User: What is the target, and where does the binder sit on it?

Advisor: The target is the omega subunit of DNA-directed RNA polymerase from Pseudomonadota. The binder, an antibody Fv, is modelled against a mostly helical surface where hydrophobic side chains lie among charged ones. All structures here, and all verdicts on whether binding rises, falls or holds, come from computation rather than measurement.

User: Here are the sequences, numbered sequentially along each chain rather than by an antibody scheme.

Target: MARVTVEDCLDNLENRFELVMVASKRARQLAVGGKDAKVEWENDKPTVVALREISAGLIDRSVLEDAEEF

Starting design: VH: QVQLVQSGGEVKKPGASVKVSCKASGYTDTIYEYSWVRQAPGQGLEWMGWINPDFDLKNYEQKFQGRVTMTTDTSTGTAYMELRSLTSDDTAVYYCARGEVYLRPGSTPGALEVWGQGTTVTVSS VL: DIQLTQSPDSLAVSLGERATINCKSSQSVFYSYNGKDLLAWYQQKPGQPPKLLIYWASNRASGVPDRFSGSGSGTDFTLTISSLQAEDVAVYYCQQDYKDSFTFGGGTKVDIK

Predicted structure:
């Protein structure tokens, strides 16, 4: 069973394309951008952690406006 | 140059399961989504679901919930679709297809750009 | 879910003439962030898998001849074949993936009159 459902993430984002953009930007922030996760890592890769943050409503599309760290 | 090569056709009895494979060859440089689409004889296209292996995300069409499982093996570049509790209504050609889901210049997000050759599944007693 | 209704179910067009296929969605497929309608068109010839023709309502896929064009926005979309060729005999499908559950139209069979 998937730990994060698309349905849960799309409560906060318009569609899966927006989800992939937001989650990809956030995953980069977590992996190489020096940002702290807002949820426990639980041995998940950065992409899954980003999805869990989005599902929890802790990260939204505004992350796309953050400056690129690298 | 990306090709999706599917496993061969199968004949099944009602109540059985079928697992169709779809091997991607060639270069992968972005985030892809693999869809499964079936077509009964003389009918239109019916979307069954998609899987995004980069994010461990799946979405199944409601009528297949509980009967379908979609998986990927990223080490071999292979996607799988298993359909259980088959009936004669499941007789169809099953296609895998792949589309890019990362918005970037030059991409075709929102389209199934690459299709497999199809796998015929026949369910008969 | 978004339903797609294609019309007509079939049409016959003389060689070199214009063929027009319509697709109506039950709700908007417009994605405001990129300014595109998430509507695609596919061609399927007998015994073959579908082939992508048009994405984002009006963008031709690579290798698709200029005679194929897509237009429309929001809920009303059109595929036009400006000068029908013999190799264009096929069934054409519209498809949306704006929502996380995809839908296809019912298909339009195009024949030569």
């Amino acid at each position: 069973m998937a730990r994060v459902t698309v349905e849960d993430c799309l409560d906060n984002l318009e569609n899966r394309f927006e989800l992939v953009m937001v989650a990809s930007k956030r995953a980069r922030q977590l992996a190489v951008g020096g940002k702290d996760a807002k949820v426990e890592w639980e041995n998940d890769k950065p992409t899954v952690v980003a999805l869990r943050e989005i599902s929890a409503g802790l990260i939204d599309r505004s992350v796309l406006e953050d400056a690129e760290e690298f | 140059q990306v090709q999706l090569v599917q496993s061969g056709g199968e004949v099944k009895k009602p109540g059985a399961s079928v697992k169709v494979s779809c091997k991607a060859s060639g270069y992968t440089d972005t985030i892809y989504e693999y869809s499964w689409v079936r077509q009964a004889p003389g009918q239109g296209l019916e979307w069954m679901g998609w899987i995004n292996p980069d994010f461990d995300l799946k979405n199944y069409e409601q009528k297949f919930q509980g009967r379908v499982t979609m998986t990927t093996d990223t080490s071999t570049g292979t996607a799988y679709m298993e359909l259980r509790s088959l009936t004669s209504d499941d007789t169809a050609v099953y296609y895998c297809a792949r589309g890019e889901v990362y918005l970037r210049p030059g991409s075709t997000p929102g389209a199934l750009e690459v299709w497999g050759q199809g796998t015929t599944v026949t369910v008969s007693s | 879910d978004i339903q797609l209704t294609q019309s007509p179910d079939s049409l016959a067009v003389s060689l070199g003439e214009r063929a027009t296929i319509n697709c109506k969605s039950s709700q908007s497929v417009f994605y405001s962030y990129n300014g595109k309608d998430l509507l695609a068109w596919y061609q399927q010839k007998p015994g073959q898998p579908p082939k992508l023709l048009i994405y984002w309502a009006s963008n031709r896929a690579s290798g698709v001849p200029d005679r194929f064009s897509g237009s429309g926005s929001g809920t009303d979309f059109t595929l036009t074949i400006s000068s029908l060729q013999a190799e264009d005999v096929a069934v054409y499908y519209c498809q949306q993936d704006y929502k996380d559950s995809f839908t296809f139209g019912g298909g339009t069979k195009v024949d030569i009159k």

The first variant combines heavy G to D at position 110 with light Y to N at position 31. How does it fare?

Advisor: Heavy G110, in CDR-H3, only grazes target F17. Light Y31, in CDR-L1, lies against target E14, N15 and E18 and hydrogen bonds to the E18 backbone. The pair is predicted to be severely damaging, so the starting design remains the running best. No reliable pose emerges. A charge beside F17 or the loss of the tyrosine ring could be responsible, but this variant cannot separate them.

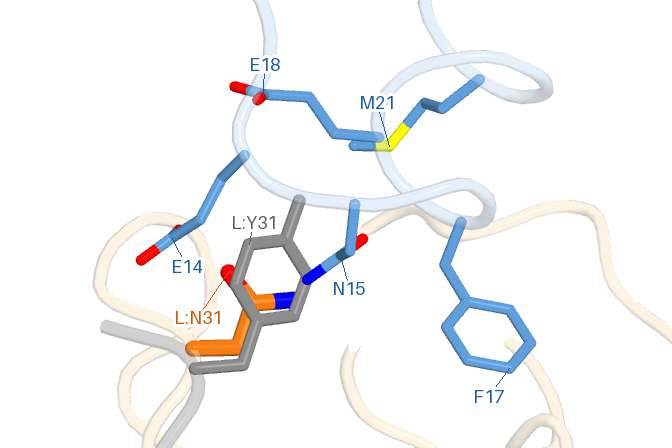
Light Y to N at position 31, with the old side chain gray, the new one orange, and target E14, N15, F17, E18 and M21 blue. Each close-up shows one of several predicted models, with close polar atoms joined by dashes; some don't hold up in repeat predictions, and the text doesn't count them.

User: What about light K to Y at position 99?

Advisor: This CDR-L3 lysine makes only glancing contact with target R16. The substitution is predicted to be tolerated, without a gain, and is not kept. The tyrosine is just as peripheral, which probably explains the result, although heavy Y102 picks up contact with target M21.

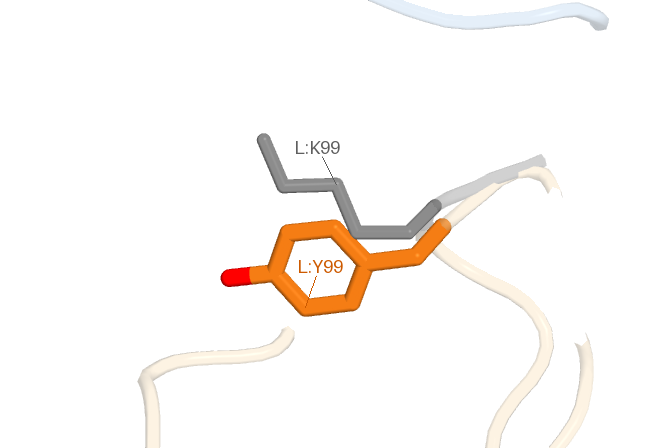
Light K to Y at position 99, with no target residue near enough to draw.

User: And heavy Y to E at position 102?

Advisor: Heavy Y102, in CDR-H3, rests on target V20. Computed binding is essentially unchanged, and the running best stands. The glutamate finds no lasting contact, suggesting that the ring's contact with V20 contributes little.

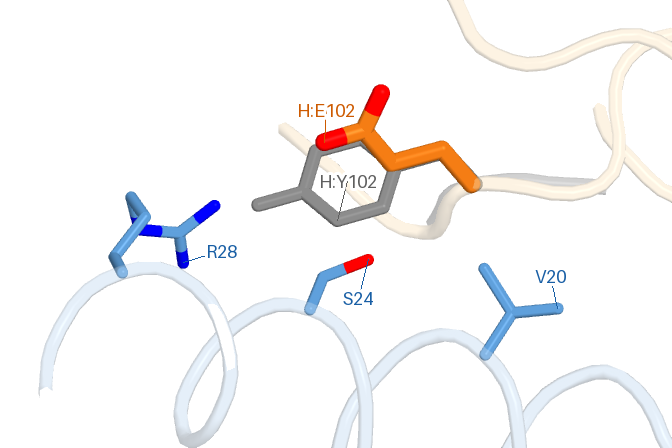
Heavy Y to E at position 102, with target V20, S24 and R28.

User: What if heavy Y to Q at position 102 comes with heavy L to I at position 103?

Advisor: The tyrosine touches target V20, and the leucine sits against target F17 and M21. Replacing both is predicted to be tolerated, though neither substitution carries forward. The glutamine has no steady partner and the isoleucine only brushes F17, while light S32 gains a hydrogen bond to target E14. Either the lost packing matters little or the new bond offsets it.

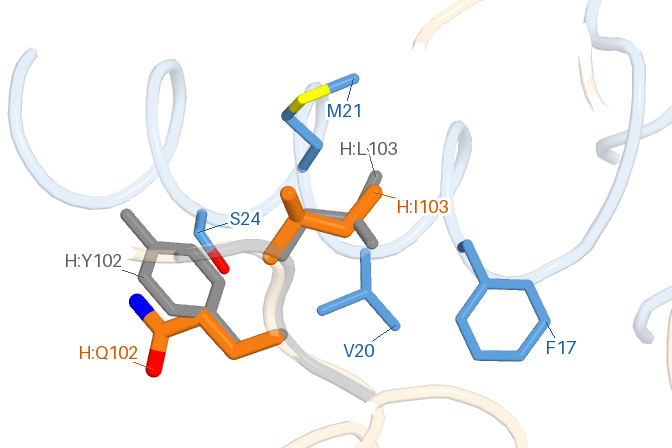
Heavy Y to Q at position 102 and L to I at position 103, with target F17, V20, M21 and S24.

User: How does heavy L to F at position 57 do alongside light D to S at position 97?

Advisor: Heavy L57, in CDR-H2, nestles against target V6 and L51. Light D97, in CDR-L3, contacts target R16 and F17, making a salt bridge and a backbone hydrogen bond with the arginine. This variant is predicted to destabilize the complex greatly and is dropped. Its pose is too uncertain to read. The larger ring may crowd its neighbors, and serine cannot form a salt bridge, but neither can be blamed alone.

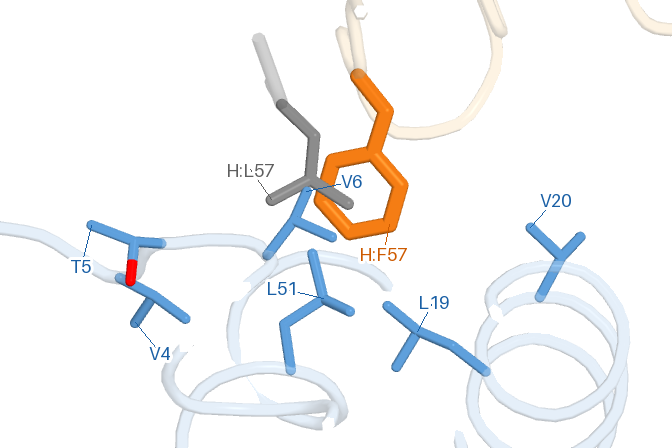
Heavy L to F at position 57, with target V4, T5, V6, L19, V20 and L51.

User: What happens with light Y to W at position 31 plus light D to H at position 97?

Advisor: The tyrosine lies along target E14, N15 and E18, and the aspartate pairs with target R16 beside F17. The combination is computed to be unfavorable, leaving the running best in place. The tryptophan reaches further, adding target F17 and M21, but the histidine only skims R16 and F17. Heavy L103 also loses F17, and light D100 sits near the like charge of target E7. Losing the salt bridge plausibly outweighs the added packing, though the two substitutions are not tested separately.

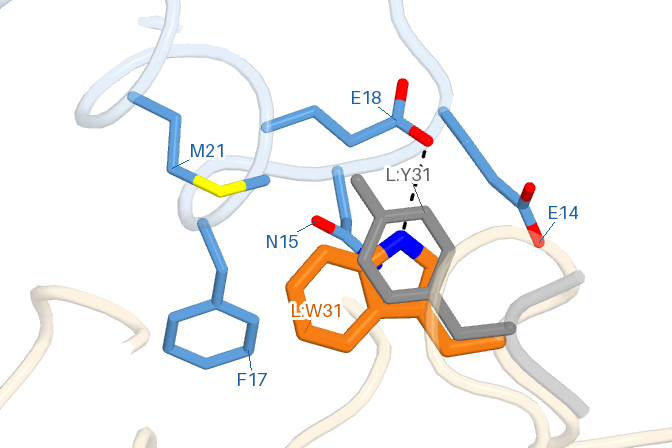
Light Y to W at position 31, with target E14, N15, F17, E18 and M21.

User: What does heavy D to E at position 54 do?

Advisor: This CDR-H2 aspartate makes backbone hydrogen bonds with target K45 and T47. The longer acid is predicted to be neutral and is not adopted. It keeps the bond to T47 but not to K45, and light D97 loses its packing against target R16. Retaining the charge and the T47 bond may be enough here.

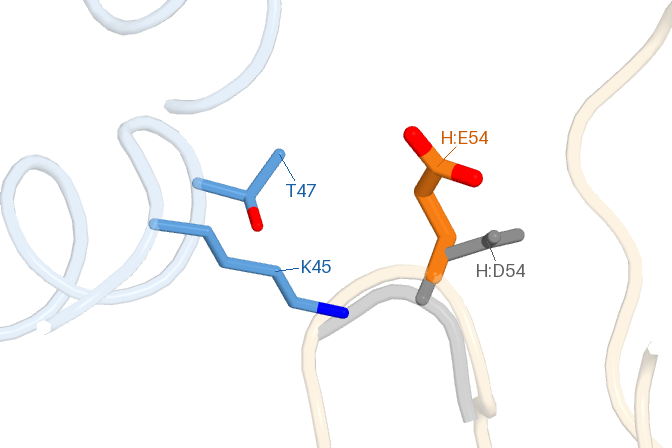
Heavy D to E at position 54, with target K45 and T47.

User: And light F to N at position 30 with light Y to F at position 33?

Advisor: In CDR-L1, F30 hardly reaches target E14, while Y33 leans on target M21. These substitutions are predicted to be tolerated, and the running best stays the same. Each new residue keeps its predecessor's contact, and light S32 gains hydrogen bonding to E14. Neither the ring at position 30 nor the hydroxyl at position 33 seems essential.

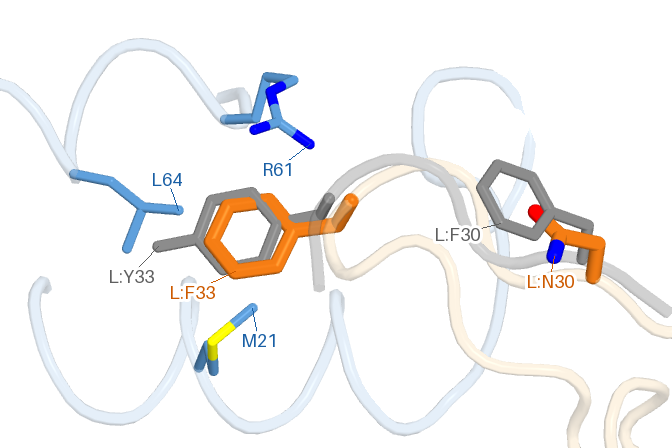
Light F to N at position 30 and Y to F at position 33, with target M21, R61 and L64.

User: How about light D to R at position 100?

Advisor: Light D100, in CDR-L3, sits against target V6 and L10. Reversing its charge is predicted to be damaging, so the aspartate stays. The arginine keeps those contacts and adds target E7, but light D97 and F102 lose their packing on target R16, and D97 also loses its backbone hydrogen bond there. A positive charge near R16 likely unsettles that region, despite new contacts elsewhere with target E14 and M21.

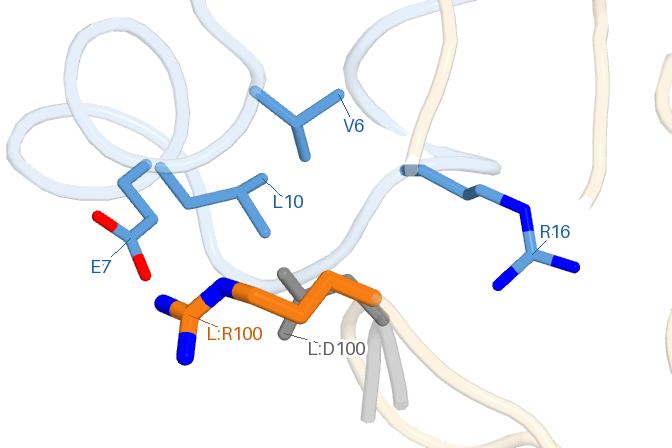
Light D to R at position 100, with target V6, E7, L10 and R16.

User: What about light N to L at position 34 together with light D to E at position 100?

Advisor: Light N34, in CDR-L1, has no consistent contact, and D100 touches target V6 and L10. The pair is predicted to be advantageous and becomes the running best. The leucine also lacks a steady partner, the glutamate keeps V6 and L10, and light D97 loses its packing on target F17. These contacts do not explain the gain, and neither substitution can take sole credit.

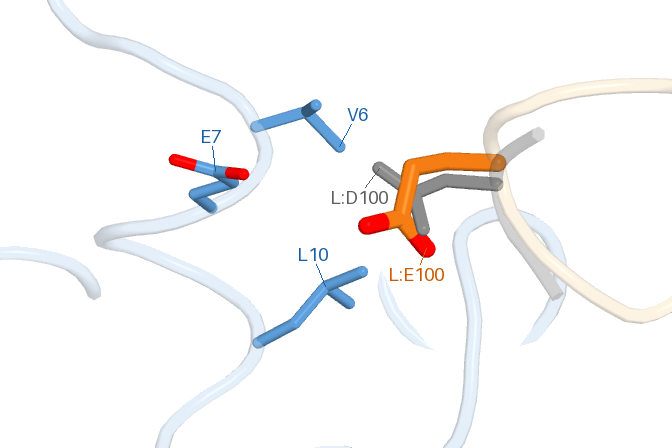
Light D to E at position 100, with target V6, E7 and L10.

User: On that background, what does heavy F to L at position 55 do?

Advisor: This CDR-H2 ring spans target V20, A23, S24, T47 and L51. Leucine is predicted to destabilize the complex and is not kept. It holds V20, A23 and T47 but no longer reaches S24 or L51. Heavy I31 also loses its packing on V20, and heavy E33 its packing on target R16. The smaller side chain probably underfills this largely hydrophobic patch.

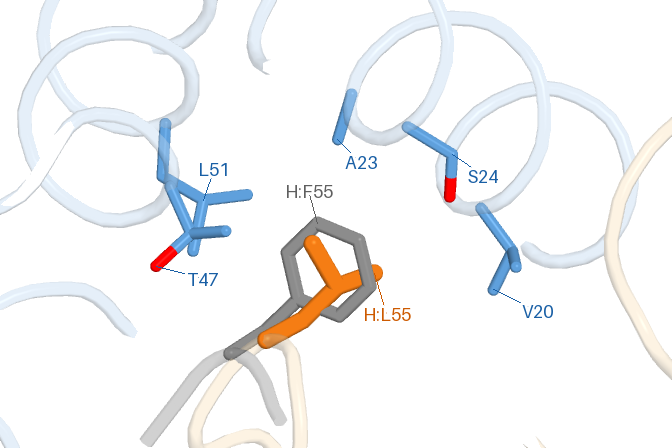
Heavy F to L at position 55, with target V20, A23, S24, T47 and L51.

User: And heavy N to L at position 52?

Advisor: Heavy N52, in the same loop, just brushes target V20. The substitution is computed to be favorable and joins the running best. Leucine touches V20 just as lightly, so the contacts offer no clear explanation. A nonpolar side chain may simply suit the valine's surroundings better than an amide does.

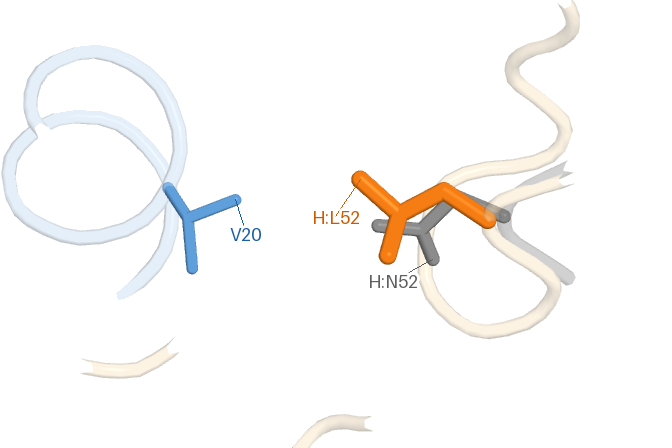
Heavy N to L at position 52, with target V20.

User: What follows from light E to N at position 100?

Advisor: The glutamate lies against target V6 and L10. Asparagine is computed to be unfavorable, so E100 remains. The shorter, neutral residue only grazes target V6 and R16, while light D97 loses its backbone hydrogen bond to R16 and light F102 its packing there. Arginine at this position brings similar losses, which suggests that an acid helps organize the loop around R16.

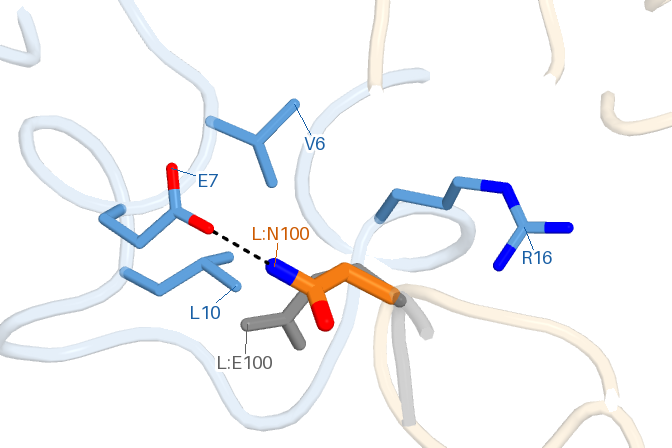
Light E to N at position 100, with target V6, E7, L10 and R16.

User: How do heavy I to S at position 31 and heavy Y to S at position 102 fare together?

Advisor: Heavy I31, in CDR-H1, and Y102 both touch target V20. The serines are predicted to be tolerated but do not displace the running best. Neither keeps a stable contact. Both positions appear secondary, perhaps because other heavy-chain residues also cover V20.

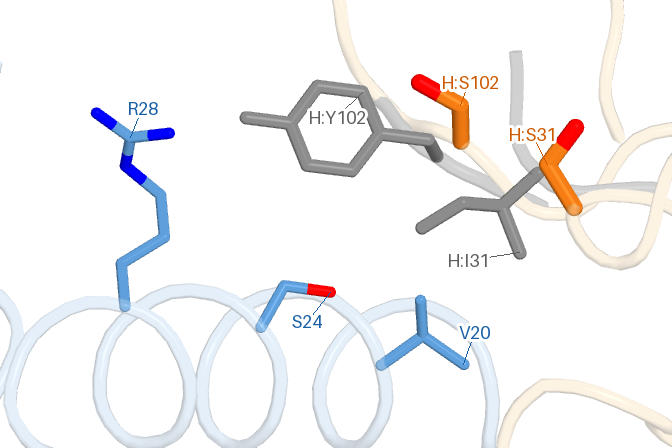
Heavy I to S at position 31 and Y to S at position 102, with target V20, S24 and R28.

User: What about heavy P to Y at position 109 with light Y to N at position 31?

Advisor: Heavy P109, in CDR-H3, rests on target F17, and light Y31 now contacts target E14 and N15. This variant is predicted to stabilize the complex and becomes the running best. The new tyrosine lies against F17, while the asparagine scarcely reaches N15. Heavy L57 gains target T5, heavy Y102 moves from target V20 to M21, and light Y33 and L38 lose M21 and F17 respectively.

Aromatic packing on F17 may help, but no variant isolates it. The same light-chain substitution appears in the severely damaging first variant, so that result likely reflects its partner substitution or the different background.

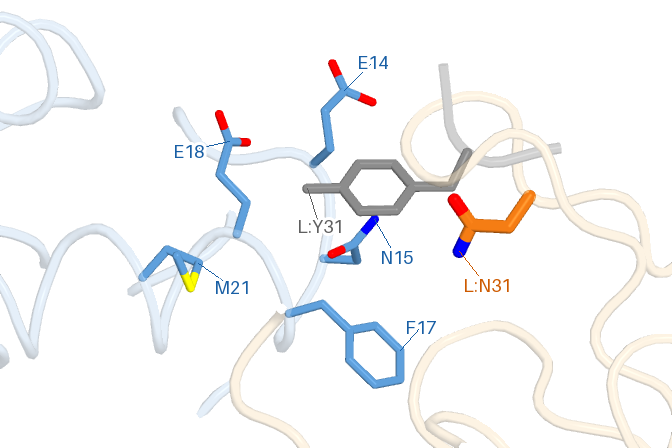
Light Y to N at position 31, with target E14, N15, F17, E18 and M21.

User: Which design is best overall?

Advisor: The design from that last variant: VH: QVQLVQSGGEVKKPGASVKVSCKASGYTDTIYEYSWVRQAPGQGLEWMGWILPDFDLKNYEQKFQGRVTMTTDTSTGTAYMELRSLTSDDTAVYYCARGEVYLRPGSTYGALEVWGQGTTVTVSS VL: DIQLTQSPDSLAVSLGERATINCKSSQSVFNSYLGKDLLAWYQQKPGQPPKLLIYWASNRASGVPDRFSGSGSGTDFTLTISSLQAEDVAVYYCQQDYKESFTFGGGTKVDIK

It carries heavy L52 and Y109 and light N31, L34 and E100. It is predicted to bind far better than the start, with a confidently modelled interface. In this model, light L34 reaches target F17, and light E100 forms a salt bridge with target R16 and a hydrogen bond to its backbone.

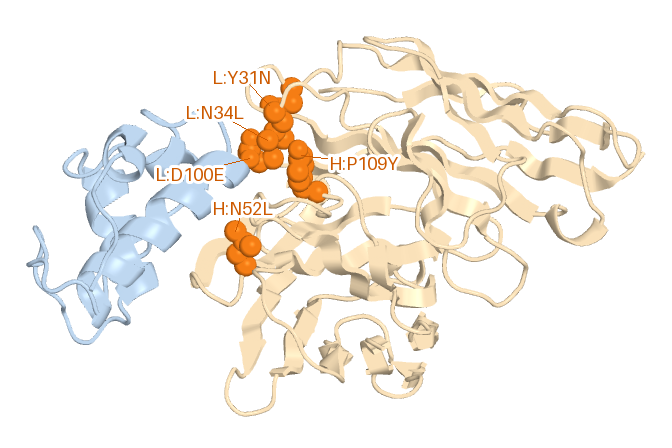
The whole final complex, with the target pale blue, the binder pale orange, and side chains that differ from the start as orange spheres.

User: So what does this target want from a binder?

Advisor: The predictions favor acids around target R16, supplied by heavy E33 and light D97 and E100, with the most direct evidence at position 100. They favor an aromatic ring over leucine at heavy position 55, against target V20, A23, T47 and L51, and leucine over asparagine at heavy position 52. The best design also surrounds target F17 with hydrophobic side chains at heavy positions 101, 103 and 109 and light position 34, covers target V6 with heavy W50 and L57, and pairs heavy D56 with target K45.

Heavy positions 31 and 102 and light positions 30 and 99 appear permissive. The predictions argue against a positive charge or a short neutral amide at light position 100, and against shrinking heavy F55. On the weaker evidence of paired substitutions, they also discourage removing the acid at light position 97, enlarging heavy L57, or placing an acid at heavy position 110 beside target F17.